# Fitting a nanobody to the strand and helices of ParE1

This site on the cyanobacterial toxin ParE1 poses two chemical problems at once. A strand offers backbone groups that need well-aligned hydrogen-bond partners, while the neighboring helices mix greasy side chains with polar and charged ones. A binder must make up for the water it displaces from both.

The target sequence: MNNCFLSRQASQDLDAISDYFLARNIEAGERICLEFTQKCEKLMRFPKLGRSYDAIRSGMRGLPLEGYIIFYQVVDDGVEILRVLGGRQNLEEIFSD

The starting nanobody, numbered sequentially rather than by an antibody scheme: EVQLVESGGGVVQPGRSLRLSCAASGFLFSVYAMHWVRQAPGKGLEWIGNIFALGSTNYNPSLKSLVTISRDDSTNTLYLQMNSLRAEDTAIYYCAKSNIIGSSDPSIGYIDYWGKGTLVTVSS

Structure prediction before any mutation:
């Protein structure tokens, strides 16, 4: 059974990205959403497609998405999207507990 | 807040067609799988089908020849086209949102939000 789950935080990240592009460039926002969906479908088939980010959070992987990184983890029945963050953000601060 | 509002229900004669709409808000509609489910009087829930973000559809085999699901991501609207309606198609029809983006198993167990439903009555 292969699923792609969207965490609450990742959903909030996508809402913010959508709101940003609604105000500026609707076509770019539509392209990013399409690419996001296509990449999530690839992750269902190839869960280890993204690079390892173990140094920041054990088990975390990342896949690029036009100026963003899709952070995810492999779970028993698929993948879980953890965050969708811009490439200049402070990852250690964001993922620290 | 997630909202799903179905419309287009009403009384129709047997043999006619009907198109239901579901207006979605409060979430990024274009990335989620969406479902139609119905409940006839005195019966349990019957899954009609779903549609994924990239447009692939899955249907209940018993309904496959009678229904078509489509989505319009520019208007955040889900559609159900029903043809050759019969008395047994009388039901409350629900729009539903999944908490997953994709699945190899289209199950109503992953539905996290439901609309209030729209009543379709097929009667002469």

At the start, the binder's CDR3 loop makes backbone hydrogen bonds to target N2 and C4. From CDR1, L28 rests on the helices and Y32 meets target L6 and S11, while CDR2 lies against target T37.

All structures and binding effects here are computed predictions, not bench measurements. Each trial modifies the incumbent, the best design so far.

## 1. L54→G and S103→T

Set against the target, the variant with L54→G and S103→T shows a predicted loss in affinity. In the incumbent, L54 covers target T37, Q38 and E41, and S103 hydrogen-bonds to target N3. The variant cannot be placed reliably. Stripping away leucine's side chain is a plausible cost, though threonine's extra methyl may contribute.

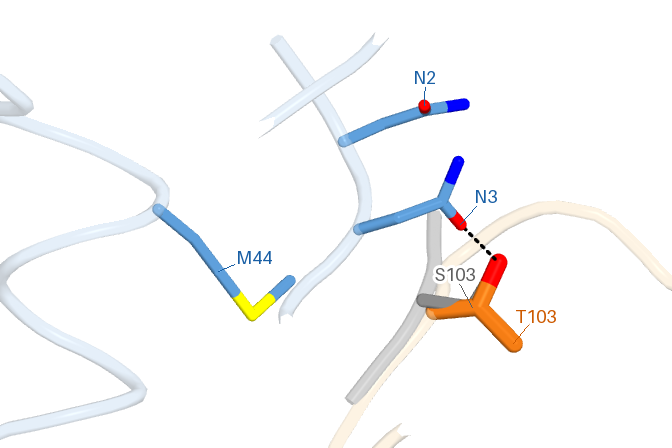
Binder S103→T near target N2, N3 and M44, with the old side chain gray, the new one orange and target residues blue. Each close-up shows one of several predicted models, with close polar atoms joined by dashes; only those that persist from model to model count as bonds in the text.

## 2. N99→I and G102→S

Here is the call for N99→I with G102→S: predicted binding is up. Where N99 only grazed the strand, I99 packs against target F5 and makes a backbone hydrogen bond to target L6. S102 preserves glycine's backbone bond to target C4, and binder Y110 trades target F5 for a hydrogen bond to target D77. Better strand pairing may explain the gain, although neither substitution is tested alone. Both carry forward.

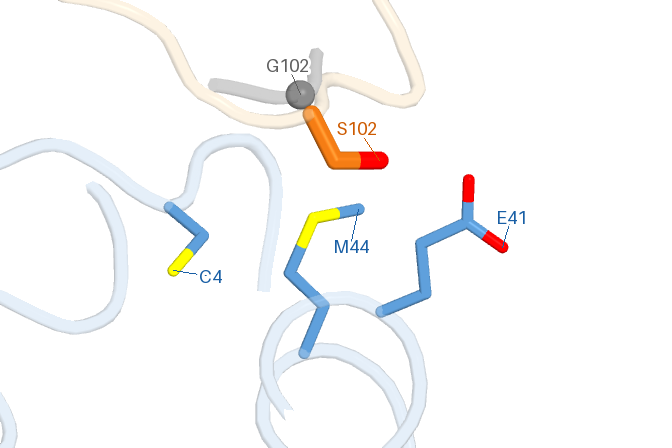
Binder G102→S beside target C4, E41 and M44.

## 3. Y32→K

Flagging Y32→K: it is expected to bind far more loosely than the incumbent. Tyrosine lies against target L6 and hydrogen-bonds to target S11, whereas the lysine variant has no dependable bound structure. A flexible, charged chain is probably a poor replacement for a rigid ring with a polar tip.

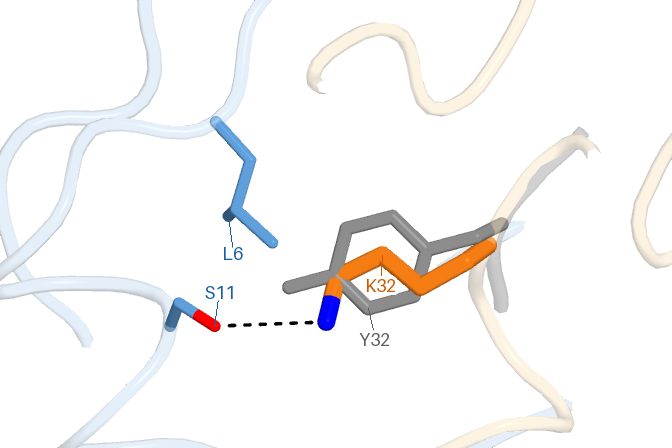
Binder Y32→K with target L6 and S11.

## 4. V31→F

The V31→F variant shows a large computed loss in affinity. Valine only brushes target C33, F36 and T37, and with phenylalanine no convincing arrangement emerges. Light contact, it seems, need not mean there is room for a ring.

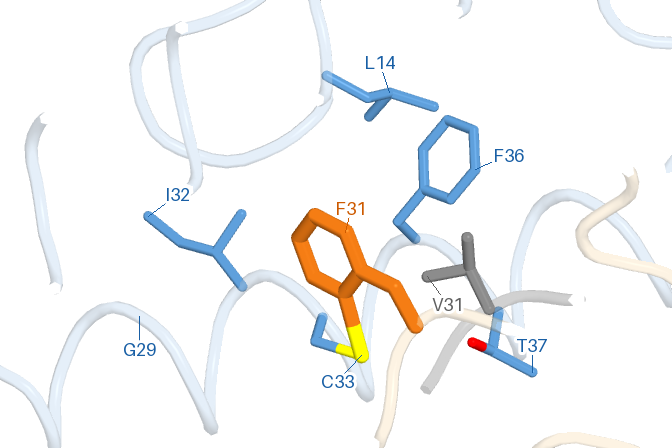
Binder V31→F among target L14, C33, F36 and T37.

## 5. L28→E

For L28→E, the call is that predicted binding is sharply down. Leucine sits on target L14, S18 and C33, while the variant's placement is uncertain. Burying a carboxylate on this largely nonpolar patch would mean shedding water with little in return.

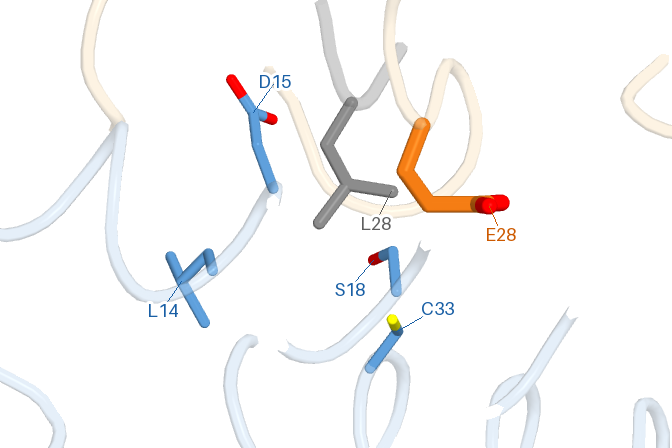
Binder L28→E near target L14, D15, S18 and C33.

## 6. S103→L

S103→L is flagged in the predictions as probably much looser than the incumbent. Serine hydrogen-bonds to target N3 and the backbone of target N2. Leucine yields no trustworthy pose, perhaps because it removes the hydroxyl and brings bulk into a polar spot.

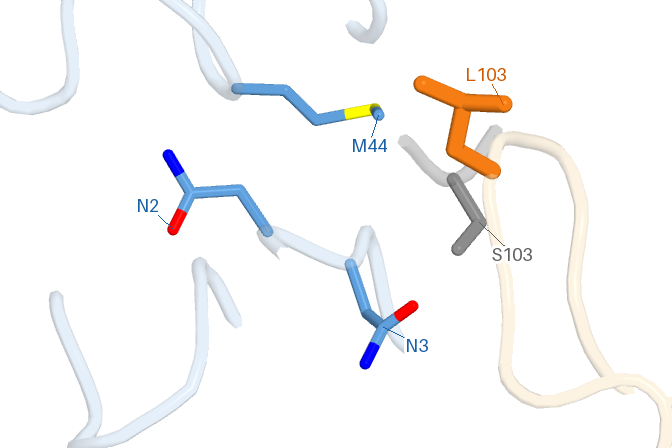
Binder S103→L beside target N2, N3 and M44.

## 7. I100→M and Y110→D

Combining I100→M with Y110→D gives a modelled loss in affinity. Methionine keeps isoleucine's packing against target N3 and F5, but D110 loses tyrosine's hydrogen bond to target D77 and finds no lasting partner. Binder S103 also lets go of the target N2 backbone. Repulsion between the aspartates is a reasonable suspect, though methionine cannot be cleared.

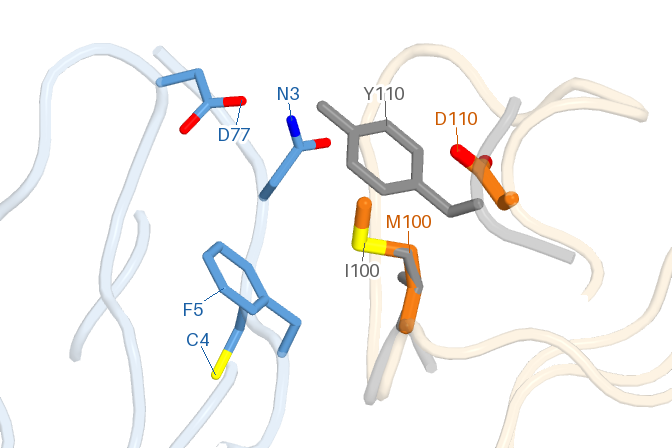
Binder I100→M and Y110→D with target N3, F5 and D77.

## 8. I99→N and I100→N

The call on I99→N with I100→N: computed binding is down. N99 retains the backbone bond to target L6 but gives up packing on target F5. N100 still contacts target N3 and F5, adding hydrogen bonds to target N3 and the target C4 backbone. Those bonds may not repay the cost of dehydrating the amides and losing hydrocarbon surface.

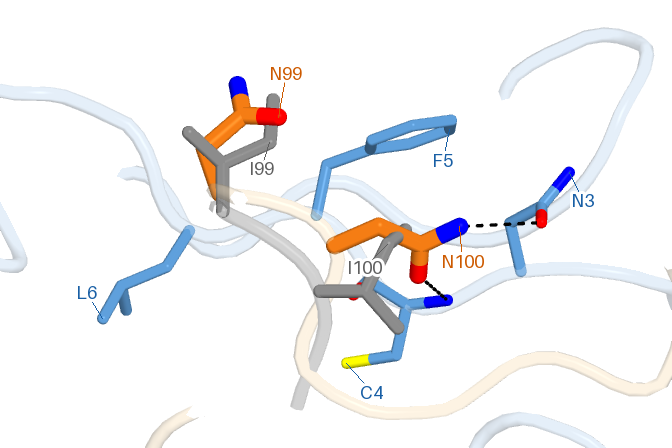
Binder I99→N and I100→N along target N3, C4, F5 and L6.

## 9. F27→Q and I101→L

Flagging F27→Q plus I101→L: binding is predicted to be far looser than the incumbent's. F27 hardly reaches target D15, whereas I101 nestles among target C4, L6, F36, T37 and C40. The variant has no reliable placement. Leucine's different branching may fit badly, or losing phenylalanine may unsettle CDR1.

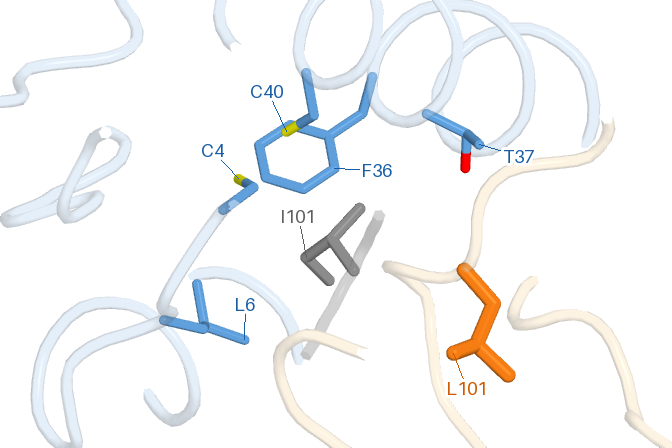
Binder I101→L among target C4, L6, F36, T37 and C40.

## 10. S102→K and S103→Y

The variant carrying S102→K and S103→Y has a large predicted loss in affinity. The serines hydrogen-bond along target N2, N3 and C4, and their replacements leave the binding geometry unresolved. Adjacent bulky side chains could keep the backbones from meeting.

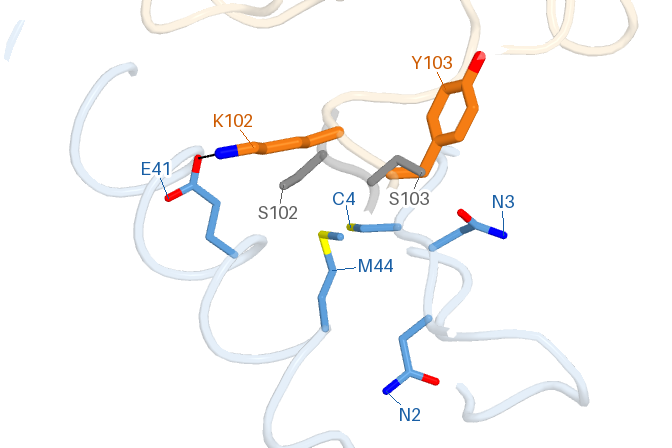
Binder S102→K and S103→Y near target N2, N3, C4, E41 and M44.

## 11. V31→Y

Here is the call for V31→Y: modelled binding is down. Tyrosine replaces valine's glancing contact with packing on target L14, C33 and F36. However, binder L28 shifts from target C33 toward target D15, and binder S104 loses a bond to the target N2 backbone. The ring may be displacing its neighbors, though the contacts do not explain why phenylalanine fares worse.

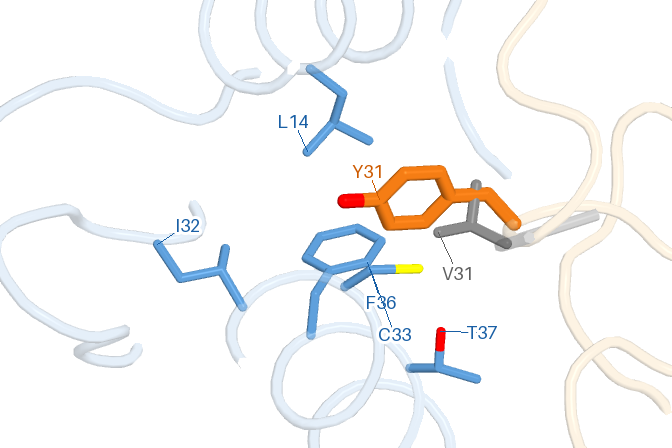
Binder V31→Y against target L14, C33, F36 and T37.

## 12. L28→N and I99→P

L28→N with I99→P is flagged as probably far looser than the incumbent, by computation. No credible complex is found. Asparagine puts a polar group where leucine covered target L14, S18 and C33, and proline lacks the backbone NH that position 99 may need to pair with target L6. Either could be responsible.

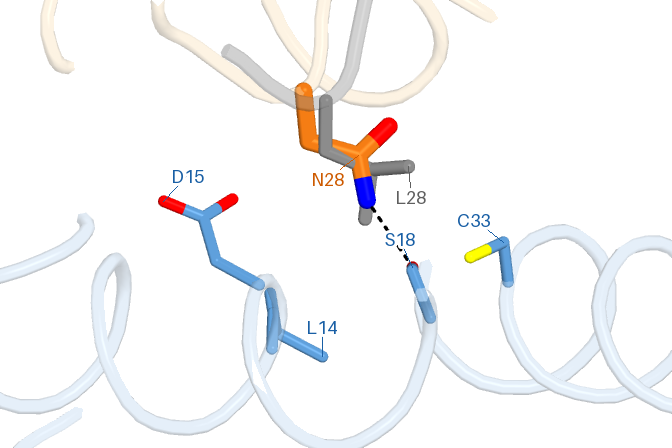
Binder L28→N near target L14, D15, S18 and C33.

## 13. V31→I

Against the target, the V31→I variant shows a predicted gain in affinity. One extra carbon turns a marginal touch into packing against target C33. Isoleucine appears to fill a gap too small to suit either aromatic ring. This design becomes the incumbent.

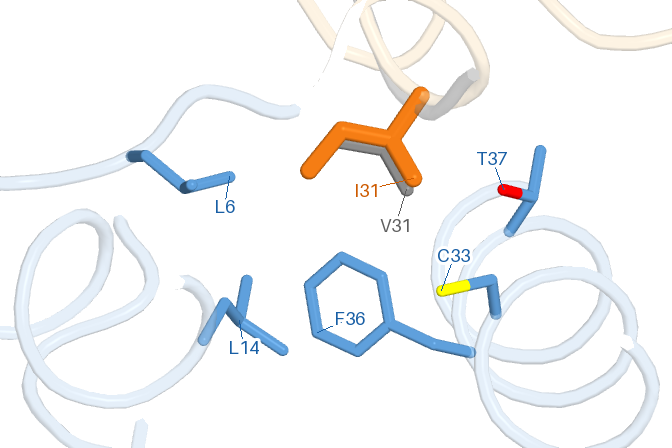
Binder V31→I with target L14, C33, F36 and T37.

## 14. Y32→R and L54→K

For Y32→R with L54→K, the call is that expected binding is steeply down. Arginine reproduces tyrosine's contacts with target L6 and S11. Lysine keeps target T37 but loses leucine's packing on target E41, and forms no salt bridge with it. These modest changes hardly explain so large a drop, which may reflect the cost of partly burying new charges.

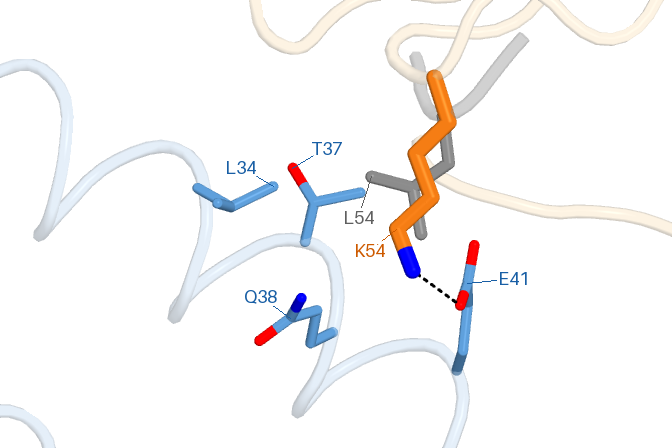
Binder L54→K beside target L34, T37, Q38 and E41.

## 15. D105→Y

Flagging D105→Y: it is modelled as probably looser than the incumbent. Aspartate skims target N2 and N3, and tyrosine skims only the former. Such faint contacts offer no clear explanation.

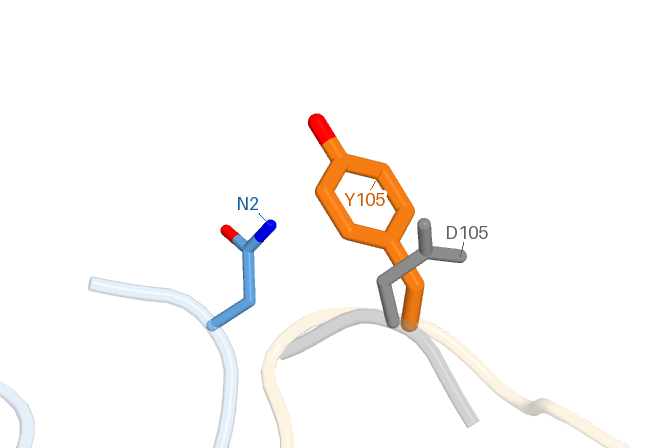
Binder D105→Y near target N2.

## 16. S104→D and Y110→R

The variant with S104→D and Y110→R shows essentially no change in predicted affinity. D104 keeps serine's bonds to target N2 and adds further contact there. R110 exchanges tyrosine's contacts with target N3 and D77 for packing on target F5 and a salt bridge to target D77. Meanwhile, binder L54 slips off target E41 and binder I100 off target N3. Gains and losses may cancel, and the incumbent stays.

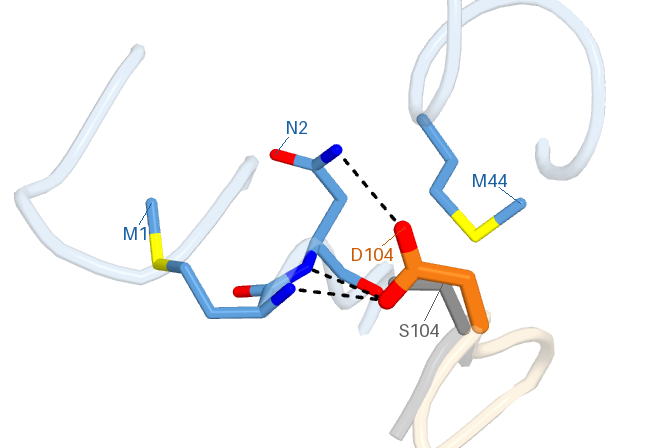
Binder S104→D with target M1, N2 and M44.

## 17. I99→W and S102→I

The call for I99→W with S102→I: computed binding is far down. I102 adds packing on target C40 and M44, and W99 still meets target F5, but the backbone bond to target L6 disappears. Binder I101 also loses target T37, and binder Y110 its bond to target D77. The combined bulk may pry CDR3 out of alignment.

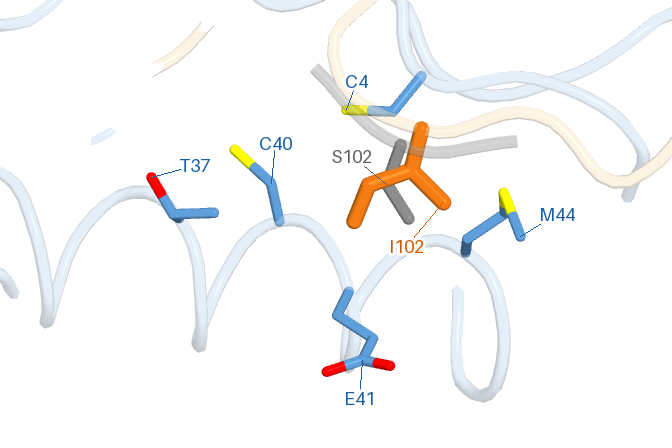
Binder S102→I among target C4, C40, E41 and M44.

## 18. L28→I and I101→V

Flagging L28→I with I101→V: the pair is predicted to bind more tightly than the incumbent. The incumbent's L28 now packs only on target S18 and C33, and I28 regains target L14. V101 keeps isoleucine's backbone bond to target C4 and its packing on target L6, F36, T37 and C40, while binder S102 gains target M44. The loops may be seating more snugly, but the credit cannot be divided. Both substitutions are kept.

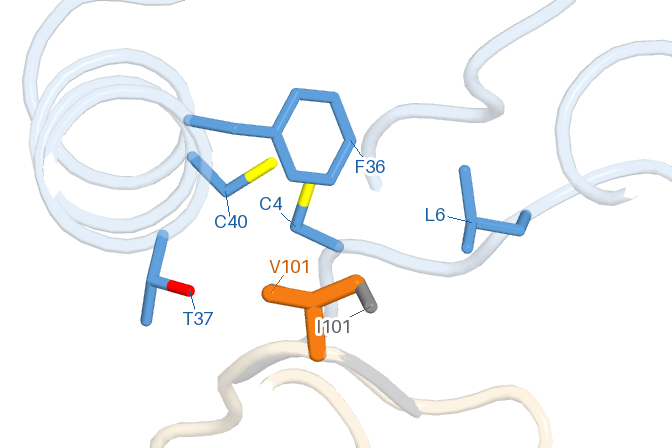
Binder I101→V among target C4, L6, F36, T37 and C40.

## The resulting design

The best design carries L28→I, V31→I, N99→I, I101→V and G102→S. It is predicted to bind far better than the starting nanobody, and its interface is modelled with confidence.

Its sequence: EVQLVESGGGVVQPGRSLRLSCAASGFIFSIYAMHWVRQAPGKGLEWIGNIFALGSTNYNPSLKSLVTISRDDSTNTLYLQMNSLRAEDTAIYYCAKSIIVSSSDPSIGYIDYWGKGTLVTVSS

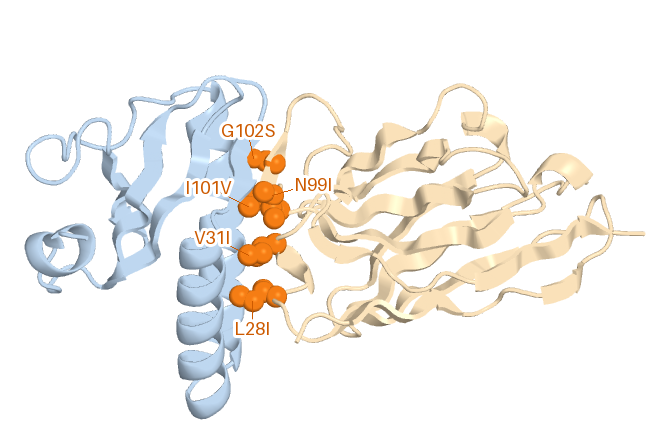
The whole final complex, with the target pale blue, the binder pale orange and side chains that differ from the start as orange spheres.

## What ParE1 wants from a binder

The predictions favor a CDR3 that pairs backbone to backbone with the target: binder 99 with target L6, 101 and 102 with target C4, and 104 with target N2. Isoleucines at 99 and 100 cover target F5 and N3, and a compact, beta-branched residue at 101 fits between strand and helix. Serines suit 102 and 103. At 110, a hydrogen-bond donor or positive charge appears compatible with target D77.

On the helical side, they favor moderately sized aliphatic residues, with isoleucine at binder 28 and 31 and leucine at 54. Tyrosine at 32 serves both target L6 and S11.

They disfavor aromatic rings at 31, charge at 28 or 32, and bulk at 103. With less certainty, because the substitutions came in pairs, they also argue against proline or tryptophan at 99, large residues at 102 and aspartate at 110. Extra contact seems to pay only when it leaves the backbone pairing intact.